Mutating an antibody against a Mor transcription activator domain-containing protein

The surface this antibody covers consists of two helices and the loop between them. The loop is largely nonpolar, with backbone groups open to hydrogen bonding, while the helices mix charged and hydrophobic side chains. The target is a Mor transcription activator domain-containing protein from Nitrosomonadales, possibly just one domain of it.

Target sequence: MTEVVEMINDLIRAMREAGVAVPDGVAMEVETKMRQAYGGERLYIARLPKQNRAVQLAKLERHTQVEMALATGLTVRQVRRIRNGK

Starting antibody Fv: VH: EVQLLESGGGLEQPGGSLRLSCVVSGFTVNRYSMNWVRQAPGKGLEWVAIIWQSGGDKYHADSVKGRFTISRDDSKNTLFLQMNNLRAEDTAVYYCTTTTDNGLTNSFHFWGQGTLVTVSS VL: DIVMTQSPLSLPVSPGEPASISCRSTQSLLVGSNNYLDWYLQKPGQSPQLLIYLASNRFSGVPDRFSGSGSGTYFTLKISRVEAEDFGVYYCVQLMNLPFTFGQGTKLEIK

The predicted pose of the binder on its target:
């Protein structure tokens, strides 16, 4: 089970790797605010954003349906349905 | 009282290596982010590297990336800069610096006295 | 990289006179309500020392004749009356993005 602090640390590391110099104390304040906002909630984090899944699959057009399912978090049936419907 | 004391500078040839040390007193070396900043003779200041409080996160200036490595040893309360494949343009006084404001800024609150690195053939 | 440009690069003043140094960045340094811009002084033969952090806050022990102002991309350090211990090289630095980048320095020297 991933602790919220691990997710926040991964985000801060990614921002710093991109060149944003997040100060250490600001990173700690972010954790506090996240716990205040979402503490006690059950959250689901989909593998892909909620946005148009057909657009996401189009970016993978040269992949097999299995590869697309793995990359998007969809089942192979869901990938096939989206591709066939538009 | 916060004190930073650099050592390990000296004369090297191009392609050589040096390891700079910065002994920290007044706080533990992993409490705040720490940096190396250098100054070529007669020139301005240039940031070299940071090690963030978490210890695994490091960032180096492009001019030294792949050649220099910032690190720390918590048991010795010491910050390091391993400098490999030295070039003439690495000639500078090297300062270690740190923040002490609970990490709410990236400011360089305290500086060591500096240690001179000279790279010449 | 964010480029920091100081003006002037050399500033002759007599003790007792005011001084003003500017610093311009190629990107805004404002994040929320904070500008990530510091001012440092390096006196002859010494390590740099912090004067002003977050554009306008004096660091502990810095006399109130020093003041910082500005926001976004343009910042000013002012000394209301220059004292003998104020001579040296002044640097601005942006601390918002890596790499951290310094201005070229402004040498405050006796006229």
């Amino acid at each position: 089970m991933t602790e919220v602090v691990e997710m926040i640390n991964d985000l801060i590391r990614a921002m710093r790797e991109a060149g944003v110099a997040v100060p250490d104390g600001v990173a700690m304040e972010v954790e506090t605010k996240m716990r205040q906002a979402y503490g006690g909630e059950r959250l689901y984090i989909a593998r892909l954003p909620k946005q148009n899944r057909a657009v996401q699959l189009a970016k993978l057009e040269r992949h097999t349906q299995v590869e697309m399912a793995l990359a998007t978090g969809l089942t192979v049936r869901q990938v096939r349905r989206i591709r066939n419907g538009k | 009282e916060v004190q930073l004391l650099e050592s390990g500078g000296g004369l090297e040839q191009p392609g050589g290596s040096l390891r700079l040390s910065c002994v920290v007193s007044g706080f533990t070396v992993n409490r705040y982010s720490m940096n190396w900043v250098r100054q070529a003779p007669g020139k301005g200041l240039e940031w070299v590297a940071i090690i963030w409080q978490s210890g695994g996160d490091k960032y180096h200036a492009d001019s030294v990336k792949g050649r220099f490595t910032i690190s720390r040893d918590d048991s010795k309360n010491t910050l390091f800069l391993q400098m490999n494949n030295l070039r003439a343009e690495d000639t500078a006084v090297y300062y270690c610096t740190t923040t002490t404001d609970n990490g709410l800024t990236n400011s360089f609150h305290f500086w060591g006295q500096g240690t001179l690195v000279t790279v010449s053939s | 990289d964010i480029v920091m440009t100081q003006s002037p690069l050399s500033l002759p003043v007599s003790p007792g006179e005011p001084a003003s140094i500017s610093c311009r960045s190629t990107q805004s340094l404002l994040v929320g309500s904070n500008n990530y811009l510091d001012w440092y002084l390096q006196k002859p033969g010494q390590s740099p020392q912090l004067l002003i952090y977050l554009a306008s806050n004096r660091f502990s022990g810095v006399p109130d004749r020093f003041s910082g102002s500005g926001s976004g991309t343009y910042f000013t350090l002012k000394i209301s009356r220059v004292e003998a211990e104020d001579f040296g090289v002044y640097y601005c630095v942006q601390l918002m993005n890596l790499p951290f980048t310094f201005g070229q320095g402004t040498k405050l020297e006796i006229k």

Binder residues are marked HC (heavy chain) or LC (light chain), and unmarked residues belong to the target. Numbering is sequential along each chain and follows no antibody scheme. Every structure here is modelled and every binding effect is predicted from those models, with nothing measured.

At the start, HC W52 lies against R16, A21 and V22, and HC D57 forms salt bridges with R13 and R16. HC S33, HC Q53 and HC G103 hydrogen-bond to D24, while HC N106 and the third LC loop hold the stretch around A21. Each step mutates the parent, meaning the best design so far.

Problem 1. HC Y32K with HC G103L: good idea or bad idea for binding?

Solution. Neither, really. Predicted binding holds steady, and the parent stays. HC 32 only grazes D24 as either tyrosine or lysine. Leucine at HC 103 keeps the backbone hydrogen bond to G25 but drops that to D24, and HC S33 loses a bond to D24 too. New contact between HC L104 and V26 may compensate.

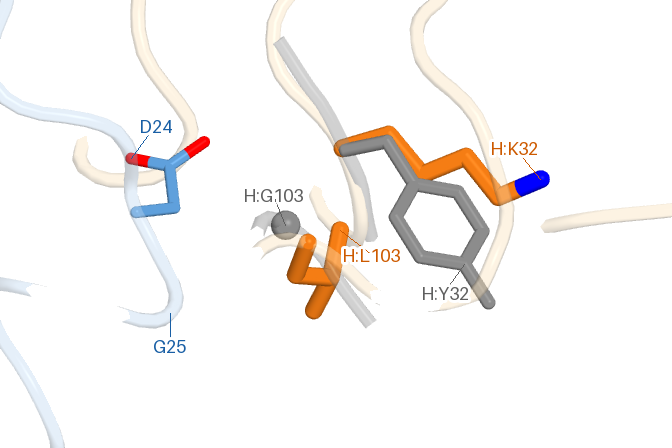
HC G103L and HC Y32K near D24 and G25, with old side chains gray, new ones orange and target residues blue. These views use one predicted model apiece and draw its polar contacts as dashes; the text follows the consensus of the predictions, so the two can differ.

Problem 2. After HC N106D and LC F100L, does the antibody bind more or less avidly?

Solution. Far less avidly, the prediction says, so both are discarded. In the parent, HC N106 bonds to the A21 backbone and touches P23, while LC F100 rests on A21. The variant cannot be placed reliably, but aspartate cannot donate a hydrogen bond as asparagine does, and leucine offers less surface. Either could be responsible.

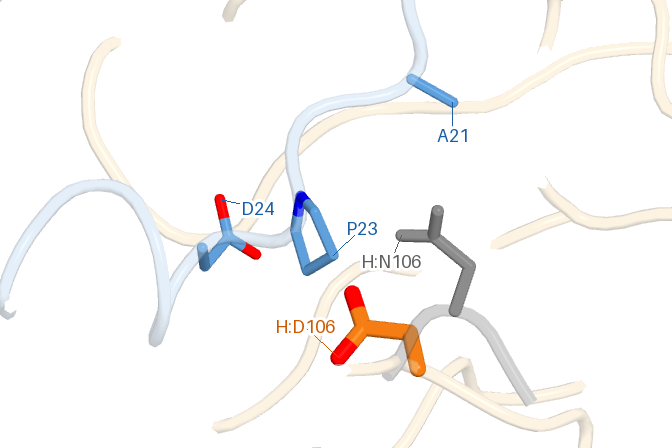
HC N106D overlaid on the parent's pose, beside A21, P23 and D24.

Problem 3. Say whether HC S33T, HC Y59R and HC G103L raise binding.

Solution. They don't; computed binding is flat, and the parent stands. Threonine keeps a hydroxyl bonded to D24. Arginine reaches where tyrosine hardly did, bonding to the R13 backbone and pairing with E17. However, HC 33 and HC 103 give up backbone bonds to D24, so gains and losses may cancel.

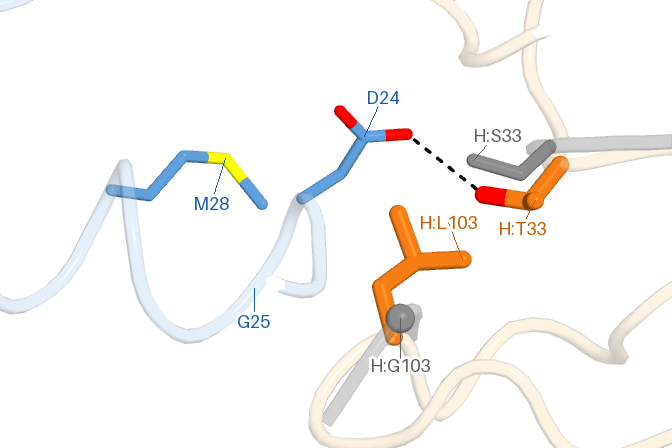
HC G103L and HC S33T with D24, G25 and M28.

Problem 4. Does the variant with HC S33Y and HC T105F lose or gain affinity relative to the parent?

Solution. It loses a great deal of predicted affinity and is dropped. The small HC S33 bonds to D24 in the parent, and HC T105 skims P23. Aromatic rings may crowd these sites, though no dependable pose is available to confirm that.

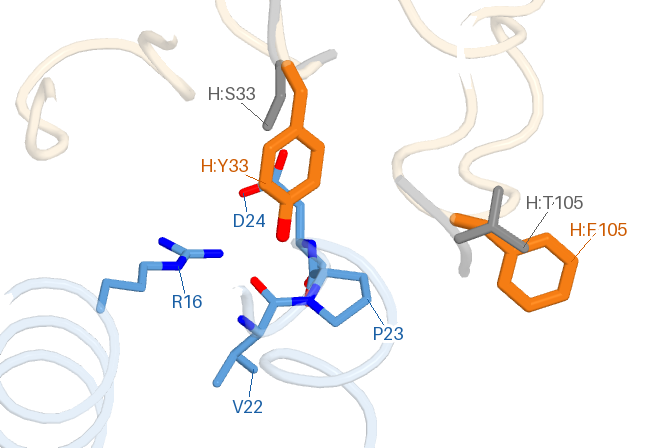
HC S33Y and HC T105F on the parent's pose, near R16, V22, P23 and D24.

Problem 5. If you tried HC L104N, HC T105P and LC N97K, what outcome would you anticipate?

Solution. A steep decline in modelled binding, so none is kept. In the parent, HC L104 lies on G25, while HC T105 and LC N97 only brush the target loop. The new contacts are uncertain. Asparagine may spoil a nonpolar contact, or proline may bend the third HC loop out of shape.

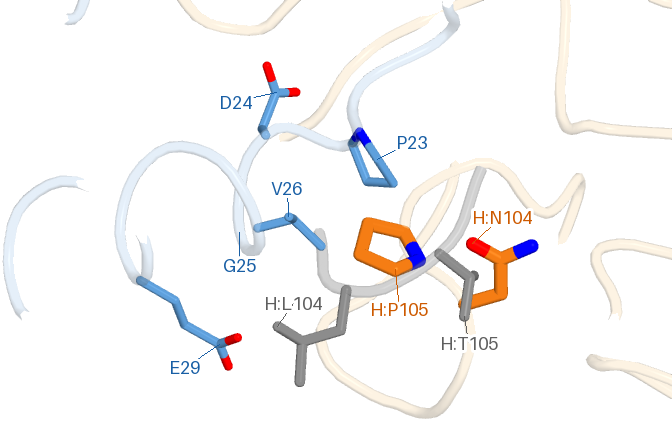
HC L104N and HC T105P on the parent's pose, with P23, G25 and V26.

Problem 6. After HC Y59N and HC L104F, does the antibody attach better than before?

Solution. Yes, it is predicted to attach better, and this variant becomes the parent. HC 59 still skims R16 and E17, and HC 104 still lies on G25, so the direct contacts don't explain the gain. Elsewhere, HC S54 gains hydrogen bonds to D24 and LC L98 meets R16, while HC S33 loses its backbone bond to D24. The interface may settle into a better fit, but neither mutation can be credited alone.

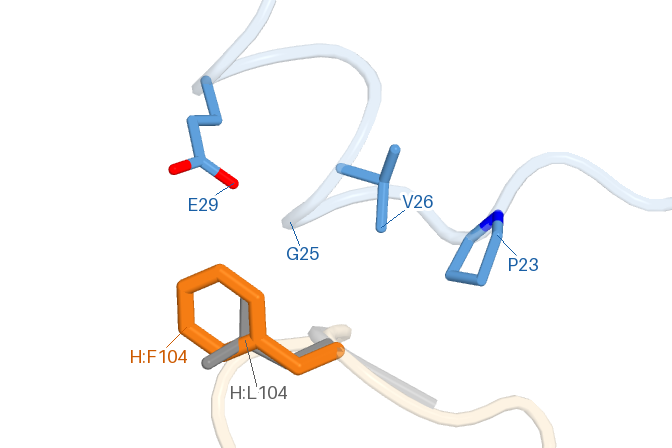
HC L104F beside P23, G25, V26 and E29.

Problem 7. HC N102Y with LC N97G: good idea or bad idea?

Solution. Neither. Expected binding stays level, so the parent is retained. HC 102 goes from faint contact with G25 to nothing lasting. Glycine at LC 97 loosens the contact with G19, while HC F104 picks up E29. Both mutated side chains seem peripheral.

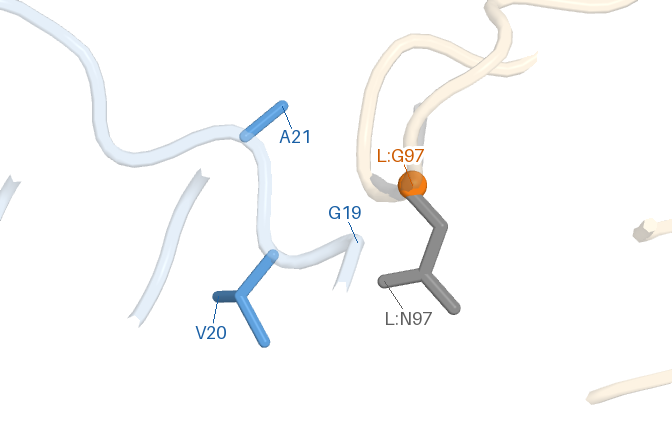
LC N97G beside G19, V20 and A21.

Problem 8. After HC S54Y, HC N102I and HC G103T, is the target bound more or less avidly?

Solution. More avidly, by prediction, and all three pass into the new parent. Serine at HC 54 bonds only to D24. Tyrosine spreads over I8, D24, A27 and M28, hydrogen-bonds to E31, and uses its backbone to bond with R16 and D24. A ring tipped with a hydroxyl suits this nonpolar patch edged by an acid.

HC I102 and HC T103 make no lasting contact, so the backbone bonds of HC G103 are gone. HC Q53 also releases D24, and HC D57 loses its salt bridge to R16. The tyrosine plausibly outweighs these losses, although it is not tested alone.

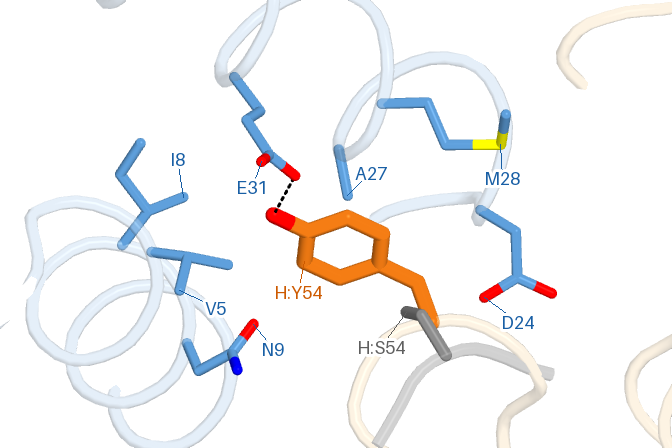
HC S54Y among I8, D24, A27, M28 and E31.

Problem 9. Say whether HC Y54L and LC L98A raise binding.

Solution. They don't; they sharply lower predicted binding and are rejected. Leucine at HC 54 keeps the backbone bonds and touches D24 and M28, but misses I8, A27 and E31. Alanine at LC 98 keeps its backbone bond to G19 but no longer packs against R16, G19 or A21. HC D57 and HC N59 gain polar contacts with R16, which apparently cannot replace what the larger side chains supply.

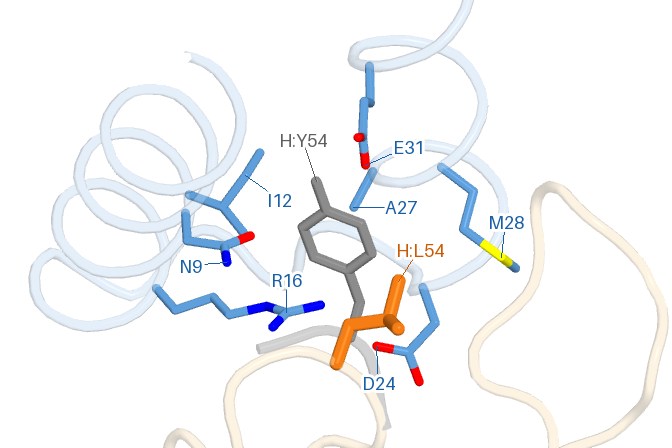
HC Y54L with R16, D24, A27, M28 and E31.

Problem 10. Relative to the parent, do HC Q53K and LC N97R bring a loss or a gain of affinity?

Solution. Neither is predicted, and the parent carries on. Lysine at HC 53 merely brushes D24 and M28, as glutamine does. Arginine at LC 97 stays against G19 and adds a hydrogen bond to the A18 backbone, which may be worth little if water competes for it.

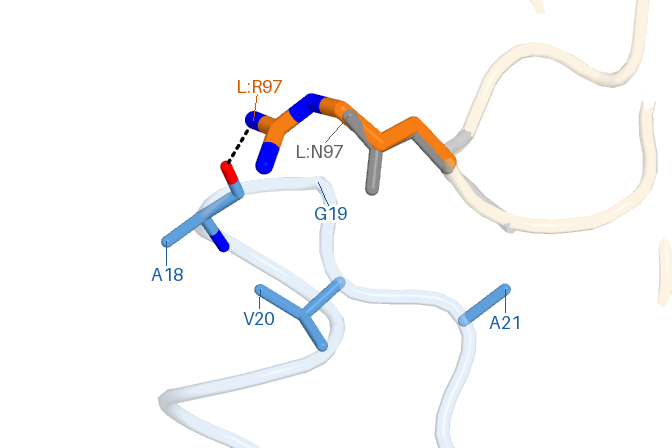
LC N97R alongside A18, G19, V20 and A21.

Problem 11. What would you anticipate for binding from HC D101G and HC N106D?

Solution. A large computed decline, so neither is adopted. HC 101 has no stable target contact before or after. Aspartate at HC 106 still touches P23, but loses the bond to the A21 backbone and puts a negative charge near D24. A restored salt bridge between HC D57 and R16 does not rescue it. Step 2 shares HC N106D, which makes the lost donor and the repulsion likely causes, though glycine could also loosen the loop.

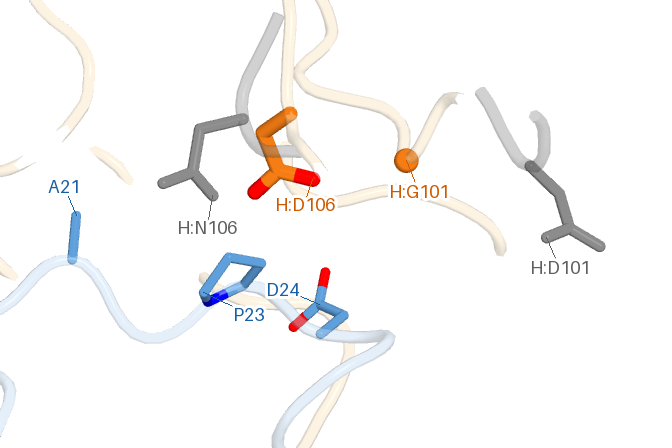
HC N106D and HC D101G with A21, P23 and D24.

Problem 12. With HC W52L, HC G55F and HC T105N, does the antibody attach better than before?

Solution. No, it is expected to attach far less well, and the parent stays. The parent's HC W52 spans R16, A21 and V22, whereas HC G55 hardly reaches N9 and HC T105 skims P23. The variant has no trustworthy pose. Losing the broad tryptophan ring is a plausible cause, as is forcing phenylalanine into a glycine's place.

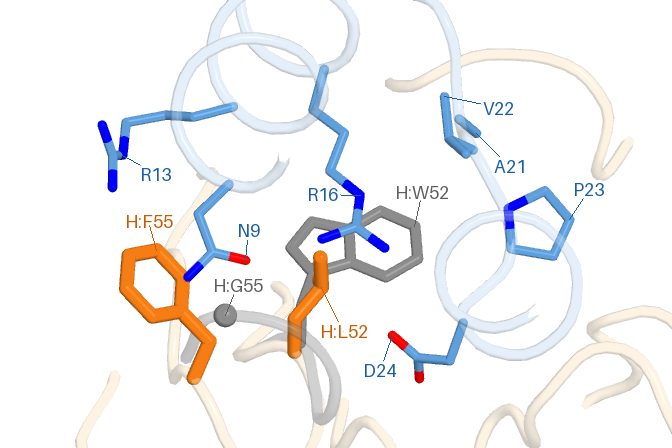
HC W52L and HC G55F on the parent's pose, near N9, R16, A21 and V22.

Problem 13. HC Y54T, HC N59L and LC L98Y: good idea or bad idea?

Solution. Bad idea; predicted binding drops heavily, and the set is discarded. Threonine at HC 54 holds none of the tyrosine's contacts, while HC 59 remains marginal. Tyrosine at LC 98 keeps G19 and A21 but trades R16 for V20, and HC W52 comes away from A21 and V22. Both the vacated helical patch and the disturbed hold on the loop may contribute.

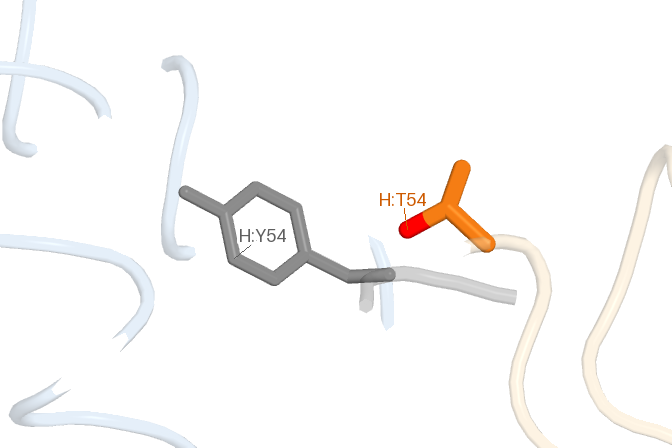
HC Y54T with the parent overlaid on the variant's pose and no target residue close enough to draw.

Problem 14. After HC Q53H, HC N59H and LC L98Y, is binding more or less avid?

Solution. Much less avid in the model, so the parent is unchanged. The histidines replace residues that scarcely touch the target, whereas LC L98 fits against R16, G19 and A21. The new contacts cannot be assigned. LC L98Y also appears in step 13, suggesting that tyrosine fits poorly here, though neither step isolates it.

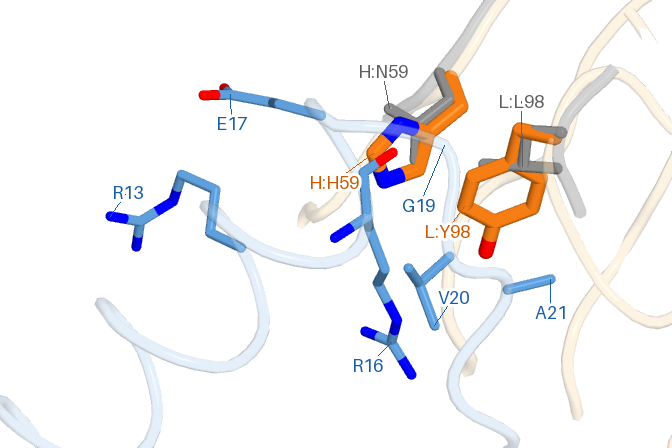
LC L98Y and HC N59H on the parent's pose, near R16, E17, G19 and A21.

Problem 15. Say whether HC S33A, HC Y54M and HC D57Y raise binding.

Solution. They don't; computed binding falls a long way, and none is retained. No reliable pose emerges, but the mutations remove the hydroxyls that bond to D24 and E31 and the carboxylate that pairs with R13. Any of those losses could matter.

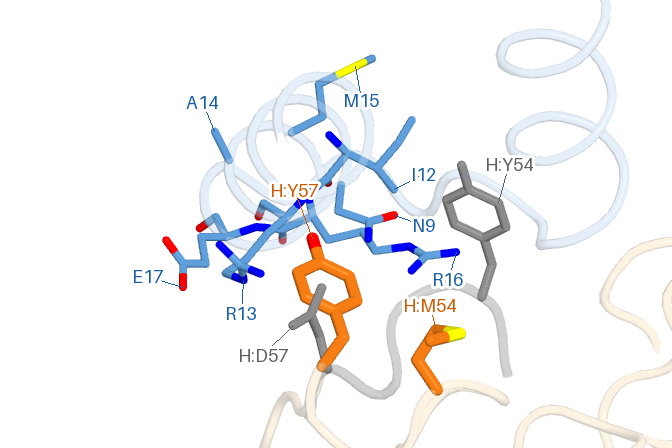
HC Y54M and HC D57Y on the parent's pose, with N9, I12, R13 and R16.

Problem 16. Does a variant carrying HC Y54K, HC D57F and LC L95Q lose or gain affinity?

Solution. It suffers a large predicted loss and is set aside. Its placement is uncertain, but lysine would bring charge to the nonpolar patch under HC Y54, and phenylalanine cannot form a salt bridge with R13. LC L95 only grazes A21, so its role is unclear.

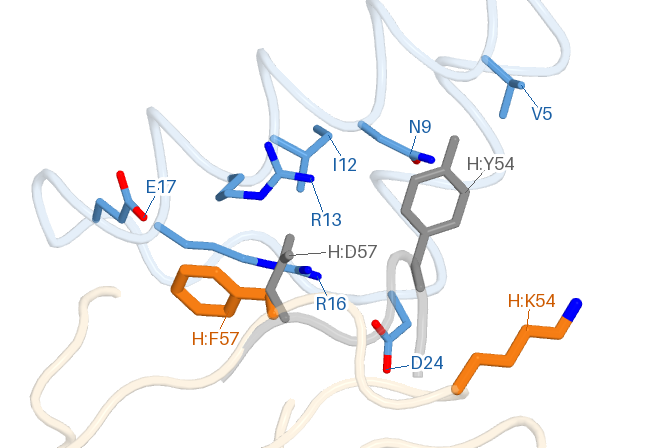
HC Y54K and HC D57F on the parent's pose, with I12, R13, R16 and D24.

The best design overall comes from step 8 and carries HC S54Y, HC Y59N, HC N102I, HC G103T and HC L104F, with the LC unchanged. It is predicted to bind better than the start, with moderate confidence in its modelled interface.

Final sequence: VH: EVQLLESGGGLEQPGGSLRLSCVVSGFTVNRYSMNWVRQAPGKGLEWVAIIWQYGGDKNHADSVKGRFTISRDDSKNTLFLQMNNLRAEDTAVYYCTTTTDITFTNSFHFWGQGTLVTVSS VL: DIVMTQSPLSLPVSPGEPASISCRSTQSLLVGSNNYLDWYLQKPGQSPQLLIYLASNRFSGVPDRFSGSGSGTYFTLKISRVEAEDFGVYYCVQLMNLPFTFGQGTKLEIK

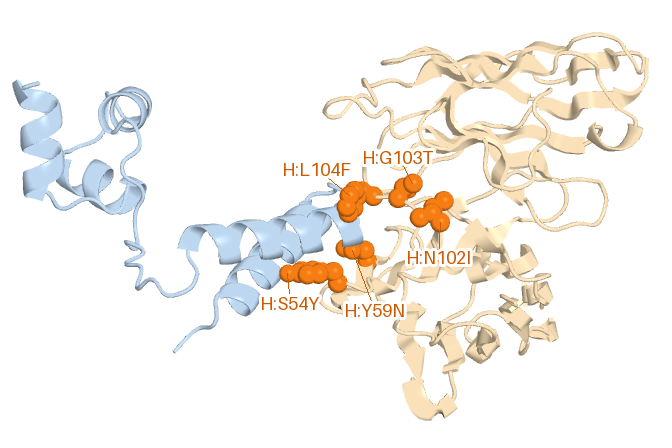
The final complex, with the target pale blue, the binder pale orange and side chains that differ from the start as orange spheres.

Against this target, the predictions favor a binder that grips the loop and also covers the neighboring helical patch. On the loop, they favor tryptophan at HC 52, leucine at LC 98 and phenylalanine at LC 100, gathered around A21 and backed by backbone bonds from LC M96 and LC L98. HC 106 appears to need a neutral hydrogen-bond donor such as asparagine. On the helices, they favor tyrosine at HC 54 to cover I8, A27 and M28 and reach E31, a small hydroxyl-bearing residue at HC 33 for D24, an acid at HC 57 for R13, and a hydrophobic residue at HC 104 over G25 and V26.

Because the mutations come in groups, each preference is an inference. HC 32, HC 102 and HC 103 look tolerant, and extra polar contacts at the rim bring no clear predicted benefit. The predictions argue against placing an acid at HC 106 near D24, removing the rings at HC 52 or HC 54, adding bulk at HC 33, and changing the size of LC 98.